Scientist: The target is the helix-turn-helix domain protein from Gemmata. Its sequence: MARPATPMFPEPTAEEICSEGALSPDGAAEFTSLSRPEIDRAIARGEIEIFRYGRRVLIAKREAVRWLATYLEASRQNAGRI
The binder is an antibody Fv, numbered straight along each chain. The starting heavy and light chains: VH: QVQLVESGGGVVQPGRSLRLSCAASGFNFIFFSMHWIRQSPGKGLEWVAIIKAGDSRTYYADSVKGRFTISRDNSKNTLYLQMNSLRAEDTAVYYCAKNVNGSEYSSRGMGVWGQGTTVTVSS VL: DIQMTQSPSTLSTSVGDRVTITCRASQSVSNRLAWYQQKPGKAPKLLIYKASTLQSGVPSRFSGSGSGTEFTLTISSLQPDDFATYYCQQYYYGITFGQGTKLEIK

Predicted complex (target, then binder):
């Protein structure tokens, strides 16, 4: 069978997303040096992606890094407007 | 409340250019990938382009590649579409849209759409 | 590109009816499928994503099912507000939409 065409903009695999491990929401707060309520609000706003394993919420470490970098860039832009 | 408002549509001759804008409010714009989608009687709904959150990588439908450029200004919460070398088949209502979630690995459902701006390309 | 084919093209129905609209993909799209509602002169409105996840604020009478190549949107008891055109959309390989299903009052 012929392989399907390469996607126009490929999705990363689950292995790629989780290649550096996963964090609990408490772990993500510790990792980012932000409060747990700040992490919960980002989840509720859809800004940071989660996975579920049973009742547990997991955040890929790669995703936490991506979100933190974006958050810090937004903060730098706001500070520059003073 | 999340809102997207397109502007910049109009009537132009083939070969001309237009720039569309999409003003975003009610959400943290920088975290979300943004799309342009167009709708015409001949081709229905057609995805045009995406600009990703974060690194702002861009991808285009083959029908517009090399002619259209998607861009964003995160400081102004604004998405753009520069349309060059316009053709009659580009005639459509153009919508901007926001993904449901910021990360692209879980969903590319378009949770919020603007009301659209009309582009007419005719001789 | 992955072709998305909807059936029927037009469906005449009455308030209170159960309605089923189908969408077929030319190759598997896993669960990467969304459903939209569009009324004349308005933008599409997201109803369902990931094949079966209801978007916030969408009435529970809407449901989606399927995976791979065959998907359905079901309206359990049609309301007057539900007369519209419905589109499916895959996002597994790029993004493509079905041609639409127009739901009309009988």
């Amino acid at each position: 069978m012929a392989r399907p065409a390469t996607p126009m903009f490929p999705e990363p695999t689950a292995e790629e997303i989780c290649s550096e491990g996963a964090l609990s929401p408490d772990g993500a707060a510790e990792f980012t040096s932000l409060s747990r309520p700040e992490i919960d609000r980002a989840i509720a706003r859809g800004e940071i992606e989660i996975f579920r394993y049973g009742r547990r919420v997991l955040i890929a470490k790669r995703e936490a890094v991506r979100w933190l970098a974006t958050y810090l860039e937004a903060s730098r832009q706001n500070a520059g407007r003073i | 409340q999340v809102q997207l408002v397109e502007s910049g549509g109009g009537v132009v001759q083939p070969g001309r250019s237009l720039r569309l804008s999409c003003a975003a409010s009610g959400f943290n714009f920088i975290f979300f990938s943004m799309h342009w989608i167009r709708q015409s009687p001949g081709k229905g709904l057609e995805w045009v382009a995406i600009i990703k959150a974060g690194d702002s990588r861009t991808y285009y439908a083959d029908s517009v590649k090399g002619r259209f450029t998607i861009s964003r200004d995160n400081s102004k919460n604004t998405l753009y579409l520069q349309m060059n070398s316009l053709r009659a088949e580009d005639t459509a209502v153009y919508y901007c849209a926001k993904n449901v979630n910021g990360s692209e690995y879980s969903s590319r459902g378009m949770g919020v759409w603007g009301q659209g701006t009309t582009v007419t390309v005719s001789s | 590109d992955i072709q998305m084919t909807q059936s029927p093209s037009t469906l005449s129905t009455s308030v209170g009816d159960r309605v089923t609209i189908t969408c077929r993909a030319s190759q598997s799209v896993s669960n990467r499928l969304a459903w939209y509602q569009q009324k004349p002169g308005k933008a599409p409105k997201l109803l369902i994503y990931k094949a079966s996840t209801l978007q916030s604020g969408v009435p529970s009478r809407f449901s989606g099912s399927g995976s791979g190549t065959e998907f359905t949107l079901t309206i359990s008891s049609l309301q007057p507000d539900d007369f519209a055109t419905y589109y499916c959309q895959q996002y597994y390989y790029g993004i493509t939409f079905g041609q639409g299903t127009k739901l009309e009052i009988k």
No binding experiment stands behind any of this: the structures and the effects on binding are all computational predictions. The first mutant carries heavy I30Q, in CDR-H1. Would I30Q be considered an affinity-maturing change?

Colleague: No, predicted affinity stays flat, so the parent sequence keeps I30. In the model, heavy I30 lies against the target's T70 and A74, on a helix. Q30 keeps A74 but loses T70. Glutamine is more polar and suits a greasy contact less well, yet the cost looks small, perhaps because heavy F31 also covers T70.

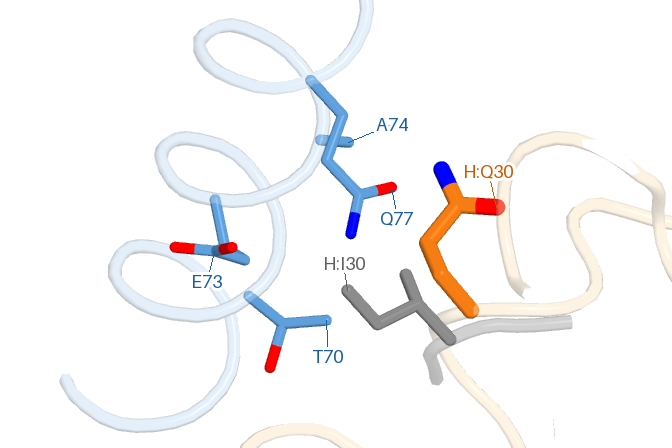
Close-up of heavy I30Q, with the old side chain in gray, the new one in orange and target residues T70, E73, A74 and Q77 in blue. These views use one predicted model apiece and draw its polar contacts as dashes; the text goes by what most predictions agree on, which may be fewer bonds.

Scientist: Next is heavy N101R, in CDR-H3. Would the N101R variant be a stronger or a weaker candidate for binding the target?

Colleague: Stronger, by prediction, and R101 joins the parent sequence. Heavy N101 rests against the target's E49, a loop residue, without any charge pairing. R101 forms a salt bridge with that same E49. The likely reason is simple: a positive side chain now meets a negative one.

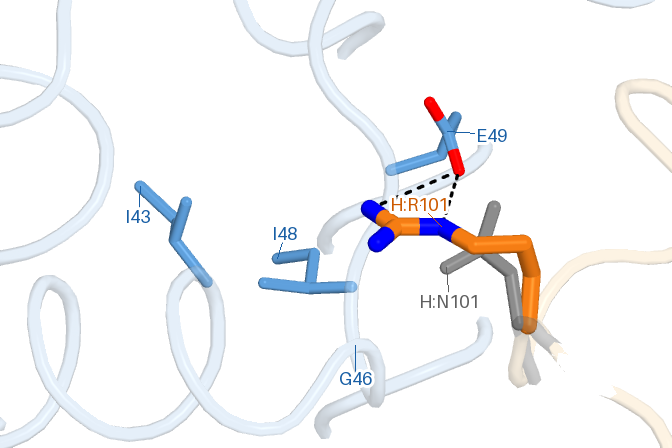
Close-up of heavy N101R beside target residues I43, G46, I48 and E49.

Scientist: Now a mutant with two edits in CDR-H1, heavy N28R and heavy S33N. Do they improve complementarity at the interface with the target?

Colleague: No, binding is predicted to worsen, and neither edit is kept. Heavy N28 hydrogen-bonds to the target's E47. R28 makes a salt bridge with E47 instead, but also sits close to R45, which has the same charge. Position 33 has no steady target contact before or after. Elsewhere, heavy R101 gains a hydrogen bond to the backbone of I48, while heavy R108 trades its packing on F9 for a salt bridge with E49. Repulsion from R45 may offset some of the gain, but the contacts don't settle why the pair falls short.

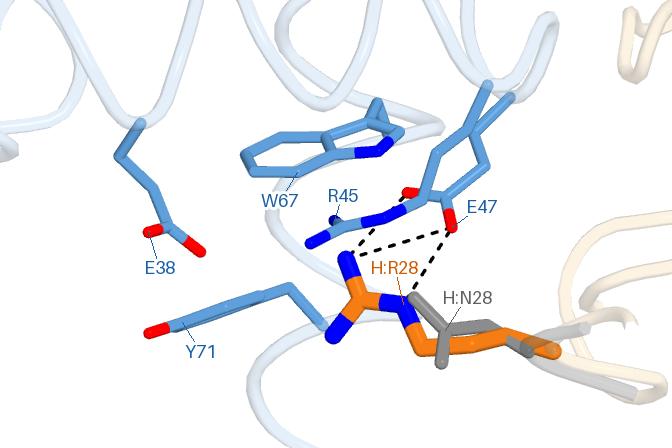
Close-up of heavy N28R with target residues E38, R45, E47, W67 and Y71.

Scientist: The next mutant combines heavy Y59W in CDR-H2 with heavy S106T and R108Y in CDR-H3. Would that set be considered affinity-maturing?

Colleague: No, it is predicted to erode affinity, and the parent sequence stands. Heavy Y59 packs on the target's F9 and P10; W59 packs on M8 and F9. T106 still touches E49 but loses the hydrogen bond S106 makes there. Y108 covers F9, just as R108 does. The light chain even gains a backbone-to-backbone hydrogen bond, from Y92 to M8. The lost polar contact at E49 may contribute, though three edits together can't be told apart.

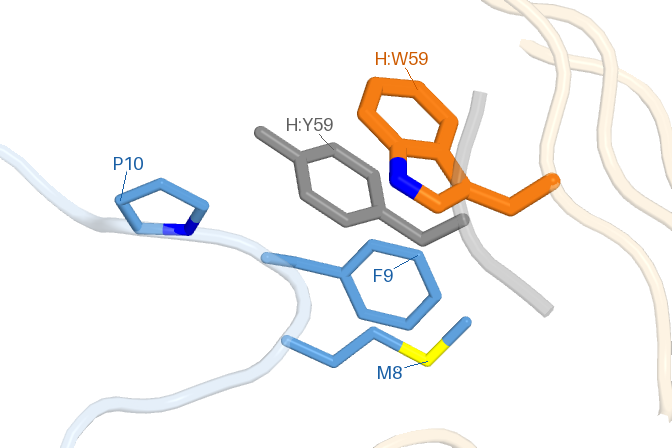
Close-up of heavy Y59W with target residues M8, F9 and P10.

Scientist: Here is a single edit at one of those positions, heavy S106Y. Would this variant be a stronger or a weaker candidate?

Colleague: Weaker, the predictions say, so S106 stays. Heavy S106 both touches the target's E49 and hydrogen-bonds to it. Y106 keeps the touch and loses the hydrogen bond. A large aromatic ring should pay for itself by covering greasy surface, and in this pose it finds no new partner.

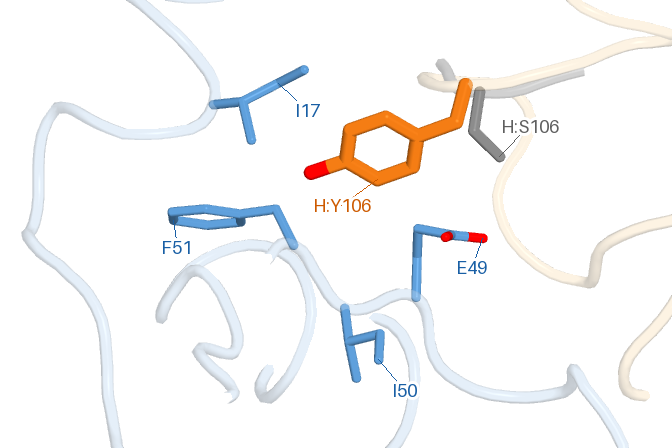
Close-up of heavy S106Y with target residues I17, E49, I50 and F51.

Scientist: Next, heavy E104P and R108Y in CDR-H3, with light G94T in CDR-L3. Does this mutant improve complementarity?

Colleague: No, predicted binding is essentially unchanged, and none of the three is carried forward. Heavy E104 only grazes the target's E11, and P104 has no steady contact. Y108 packs on F9 as R108 does. Light T94 settles against M8, where G94 merely brushes M8 and F9. So little contact changes hands that a flat result seems reasonable.

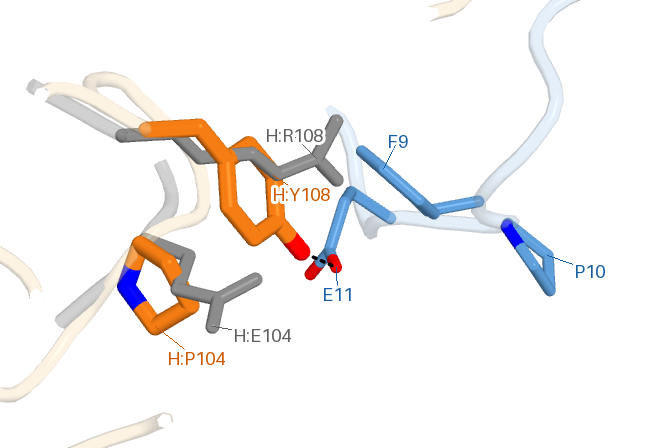
Close-up of heavy E104P and R108Y with target residues F9, P10 and E11.

Scientist: The next mutant has heavy S103Y and heavy Y105F, both in CDR-H3. Would these be considered affinity-maturing changes?

Colleague: No, affinity is predicted to erode badly, and the parent sequence keeps S103 and Y105. Heavy S103 touches the target's E49 and hydrogen-bonds to E63, on a helix. Y103 spreads over I48, E49, E63 and R66, but without that hydrogen bond. Meanwhile Y105 goes from packing on P12, I17, E49 and E63 to having no steady contact as F105. The bulk at 103 may crowd out its neighbor, though the pair doesn't show which edit does the harm.

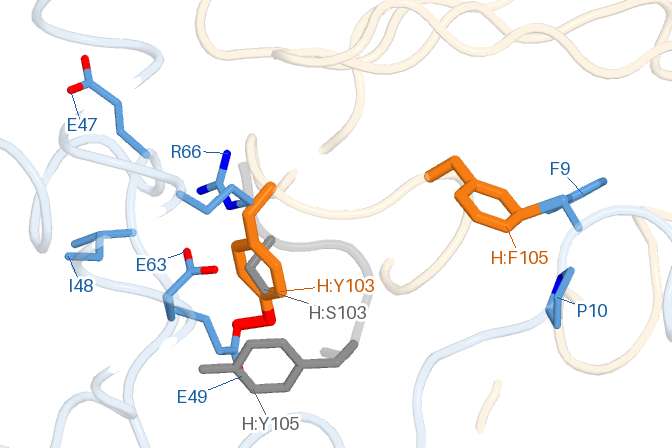
Close-up of heavy S103Y and Y105F, with the old binder laid onto the new pose, near target residues F9, P10, E47, I48, E49, E63 and R66.

Scientist: Heavy N99D is a single edit near the start of CDR-H3. Stronger or weaker as a candidate?

Colleague: Much weaker, according to the predictions, and N99 stays. The residue itself touches nothing on the target steadily, as N or as D. What shifts is the rest of the loop: heavy S103 loses its hydrogen bond to E63, and S106 leaves E49 for E11. Heavy R101 adds packing on E49, and heavy E104 leans on R66. The contacts alone don't explain so large a drop.

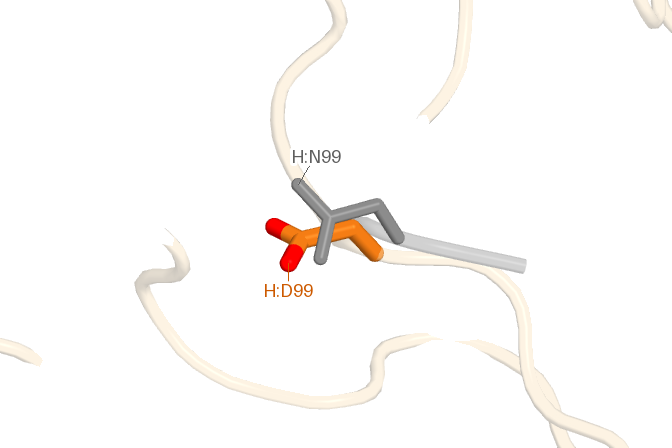
Close-up of heavy N99D, with no target residue close enough to be drawn.

Scientist: Now heavy G54D in CDR-H2, heavy S106Y in CDR-H3 and light G94T together. Does the set improve complementarity with the target?

Colleague: No, binding is predicted to worsen, and the parent sequence is unchanged. Heavy G54 grazes the target's T70; D54 grazes R66 instead. Y106 has no steady contact, so both the packing and the hydrogen bond of S106 at E49 vanish. Light T94 packs on M8, and light Y93 gains a backbone-to-backbone hydrogen bond with M8, but heavy S103 loses its hydrogen bond to E63. Fewer polar contacts with those two acids may be part of the cost. The tyrosine also does poorly on its own in this parent, but the shares of the other two edits remain unknown.

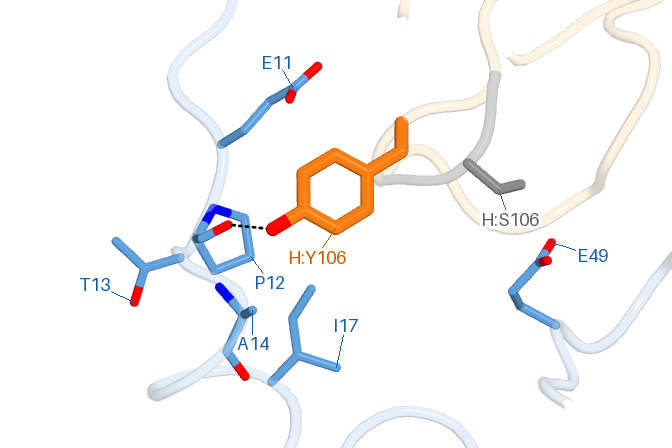
Close-up of heavy S106Y with target residues E11, P12, T13, A14, I17 and E49.

Scientist: Light G94A is tested alone. Would it count as affinity-maturing?

Colleague: No, predicted affinity stays flat, so G94 remains. Light G94 barely reaches the target's M8 and F9, while A94 packs on M8. A single methyl group adds very little surface, which may be why nothing much changes.

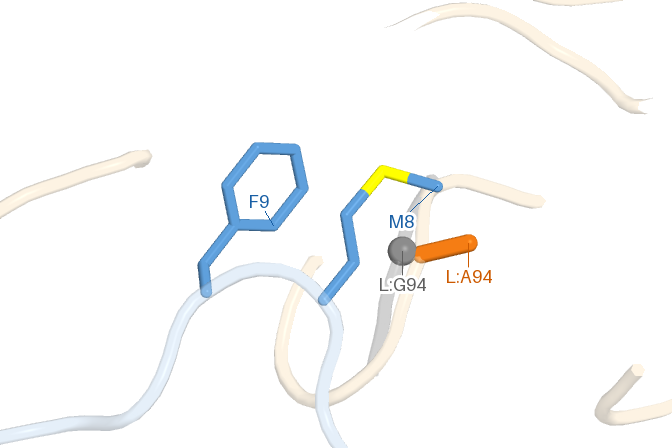
Close-up of light G94A with target residues M8 and F9.

Scientist: The next mutant pairs heavy F32Y in CDR-H1 with heavy S103E in CDR-H3. A stronger or a weaker candidate?

Colleague: Far weaker, by prediction, and neither edit is kept. In the parent sequence, heavy F32 covers the target's G46 and E47, and S103 contacts E49 and E63. The model can't place the mutant reliably, so its new contacts can't be read. One plausible problem is charge: E103 would bring a negative group towards two acids. F32Y can't be judged separately.

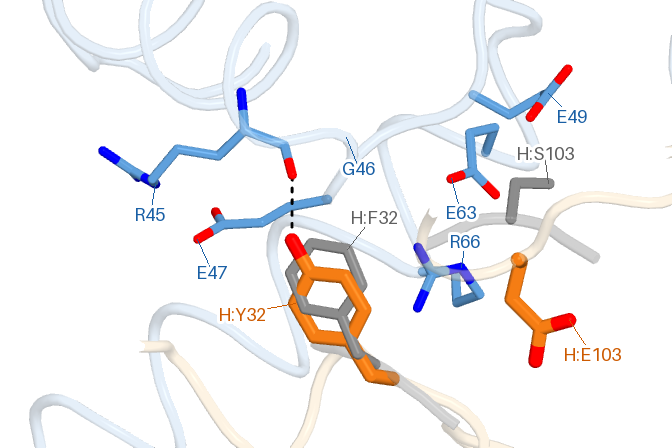
Close-up of heavy F32Y and S103E with target residues R45, G46, E47, E49, E63 and R66.

Scientist: Three CDR-H3 edits come next: heavy R101Y, S103E and E104K. Do they improve complementarity?

Colleague: No, binding is predicted to worsen severely, and all three are dropped. Again there is no trustworthy pose to compare. In the parent sequence, heavy R101 pairs with the target's E49, S103 contacts E49 and E63, and E104 only skims E11. The set removes a positive charge that pairs with E49 and adds a negative one nearby, which probably hurts. How much each edit matters is unresolved.

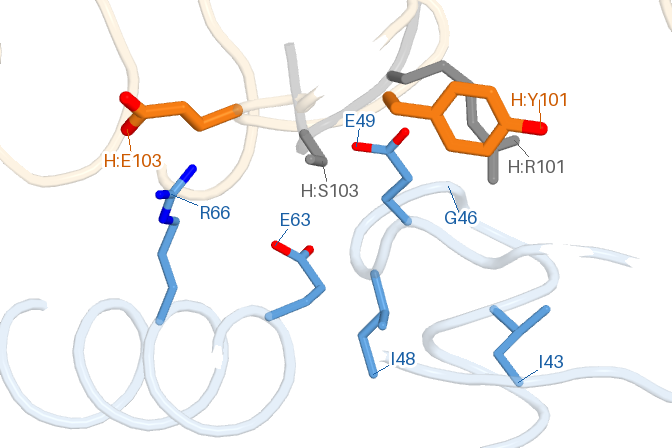
Close-up of heavy R101Y and S103E with target residues I43, G46, I48, E49, E63 and R66.

Scientist: Heavy N28R returns, this time with heavy S107Y in CDR-H3. Would this pair be considered affinity-maturing?

Colleague: Yes, it is predicted to mature affinity, and both R28 and Y107 enter the parent sequence. Heavy R28 forms salt bridges with the target's E38 and E47, still close to R45. S107 has no steady contact, whereas Y107 packs on F9. Heavy R108 leaves F9 and pairs with E49, light K50 pairs with E11, and light I95 reaches M8. Heavy Y59 gives up F9, and light Y93 gives up P7. The gain plausibly comes from added charge pairing plus an aromatic ring on F9. Since R28 does not help alongside S33N, the partner edit or the wider rearrangement may matter.

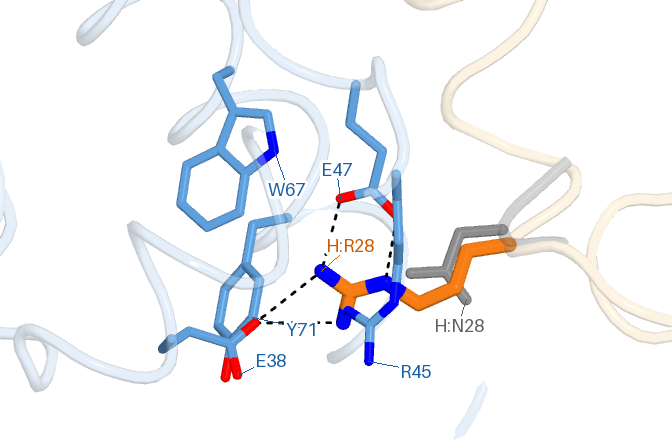
Close-up of heavy N28R with target residues E38, R45, E47, W67 and Y71.

Scientist: Back to position 30 with heavy I30M. Is that variant stronger or weaker?

Colleague: Neither; the two are predicted to be equivalent, and I30 stays. Heavy I30 now packs on the target's T70, E73 and A74, while M30 keeps only A74. As with glutamine, the narrower contact seems to cost little, so this spot looks tolerant.

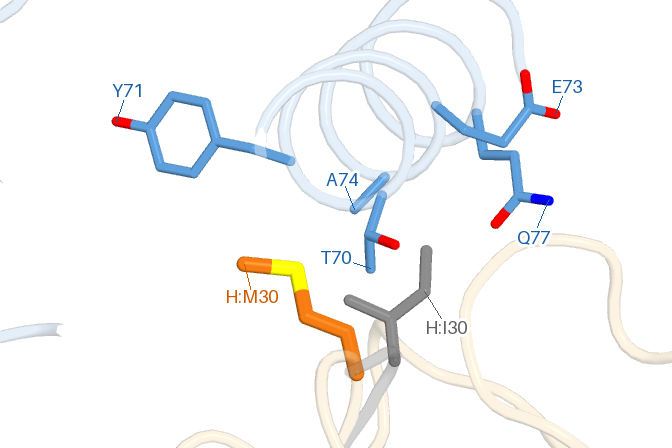
Close-up of heavy I30M with target residues T70, Y71, E73, A74 and Q77.

Scientist: The next mutant joins heavy S103T with light K50D in CDR-L2. Does it improve complementarity?

Colleague: No, binding is predicted to worsen sharply, and the parent sequence keeps S103 and K50. Heavy T103 makes the same contacts as S103: packing on the target's E49 and a hydrogen bond to E63. Light K50 loses its salt bridge with E11, and D50 has no steady contact. The backbone of heavy G102 gains a hydrogen bond to R66, while heavy R28 loses E38. Reversing the charge opposite E11 is the likelier culprit, but neither edit is tested alone.

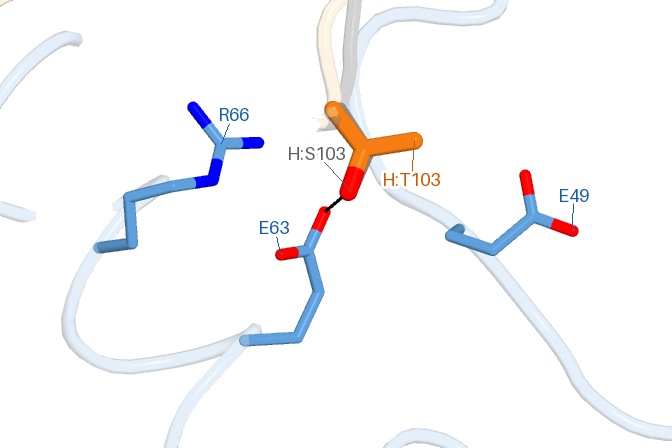
Close-up of heavy S103T with target residues E49, E63 and R66.

Scientist: Heavy S106Y comes up again by itself, now in a parent sequence with R28 and Y107. Would it be affinity-maturing here?

Colleague: Yes, this time it is predicted to mature affinity, and Y106 is carried forward. Heavy S106 touches only the target's E49 in this background. Y106 packs across E11, P12, I17, E49 and F51, and its side chain hydrogen-bonds to the backbone of P12. Heavy R101 also reaches the backbone of I48, and both G102 and E104 engage R66. On the losing side are S103's hydrogen bond to E63, Y105's packing on E63 and light R32's salt bridge with E11. The ring now has greasy surface to cover, which probably explains why the same edit fares differently.

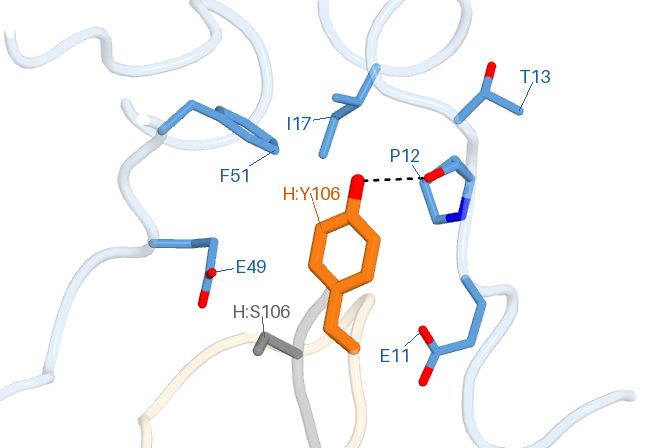
Close-up of heavy S106Y with target residues E11, P12, T13, I17, E49 and F51.

Scientist: This mutant brings back heavy E104P and R108Y, now with light Y93N in CDR-L3. A stronger or a weaker candidate?

Colleague: Stronger, by prediction, and all three edits are kept. Heavy P104 packs on the target's R66, as E104 does. Y108 replaces R108's salt bridge with a hydrogen bond to E49. Light Y93 packs on A5, and N93 has no steady contact. Elsewhere, heavy R57 reaches T6, Y59 hydrogen-bonds to the backbone of T6, and S103 hydrogen-bonds to E49. Heavy R101 loses both its contacts, with I48 and E49, and G102 loses R66. The new polar contacts may outweigh the lost ones, but the credit can't be divided among the edits.

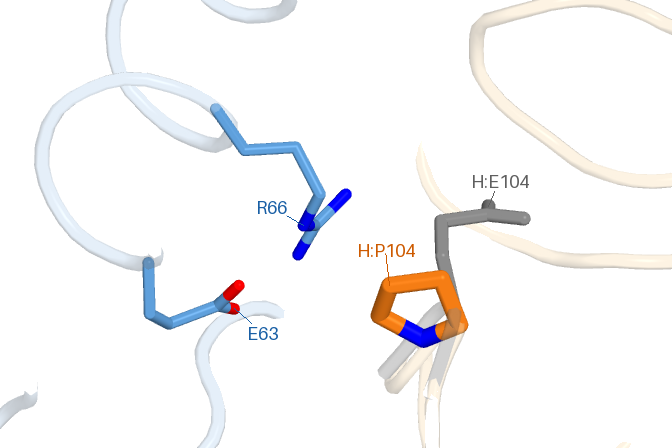
Close-up of heavy E104P with target residues E63 and R66.

Scientist: So which sequence comes out best overall?

Colleague: This last one, predicted to be far better than the start. It carries heavy N28R, N101R, E104P, S106Y, S107Y and R108Y, plus light Y93N.
The final heavy and light chains: VH: QVQLVESGGGVVQPGRSLRLSCAASGFRFIFFSMHWIRQSPGKGLEWVAIIKAGDSRTYYADSVKGRFTISRDNSKNTLYLQMNSLRAEDTAVYYCAKNVRGSPYYYYGMGVWGQGTTVTVSS VL: DIQMTQSPSTLSTSVGDRVTITCRASQSVSNRLAWYQQKPGKAPKLLIYKASTLQSGVPSRFSGSGSGTEFTLTISSLQPDDFATYYCQQYYNGITFGQGTKLEIK

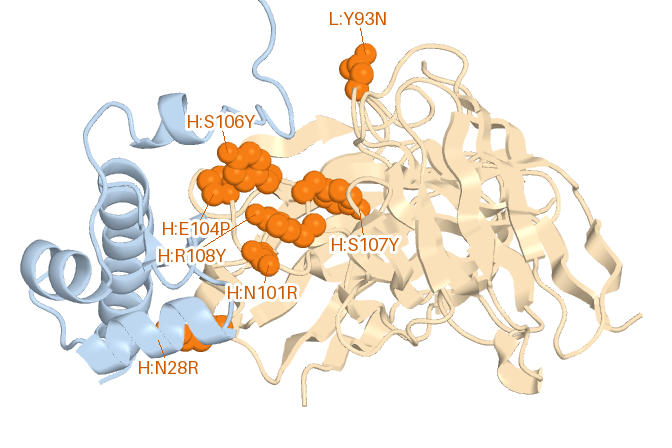
The whole final complex, with the target in pale blue, the binder in pale orange and the side chains that differ from the start as orange spheres.

Scientist: What does this target want from a binder?

Colleague: The predictions favor three things. First, aromatic and greasy side chains where the target offers matching surface. Heavy F31 and F32 cover the stretch around E47, W67 and T70. Heavy Y105 and Y106 cover P12 and I17, Y107 covers F9, and heavy I50 and light I95 sit near M8. Tyrosine at 106 depends on its surroundings: it loses in the earlier parent sequence and wins once R28 and Y107 are present.

Second, positive or hydrogen-bonding groups facing the target's acids. Heavy R28 pairs with E47, though it has only been tried with partner edits, one pairing worse and one better. R101 helps by itself when introduced, yet its bridge to E49 is gone in the final model, where S103 and Y108 hydrogen-bond to E49 instead. Light R32 pairs with E11. Light K50 is best left positive, since the mutant with D50 does very badly, though S103T comes with it.

Third, restraint within CDR-H3. Keep heavy S103 small: tyrosine and glutamate there appear only in mutants that fare far worse, always with other edits. Keep N99, because aspartate alone is predicted to be very costly even without touching the target. Avoid adding negative charge near E49 and E63.

Some positions are forgiving. Heavy 30 accepts isoleucine, glutamine or methionine about equally, and light G94A changes little. Heavy P104 and Y108 come out level in one mutant and better in another, so their value seems to depend on the company they keep.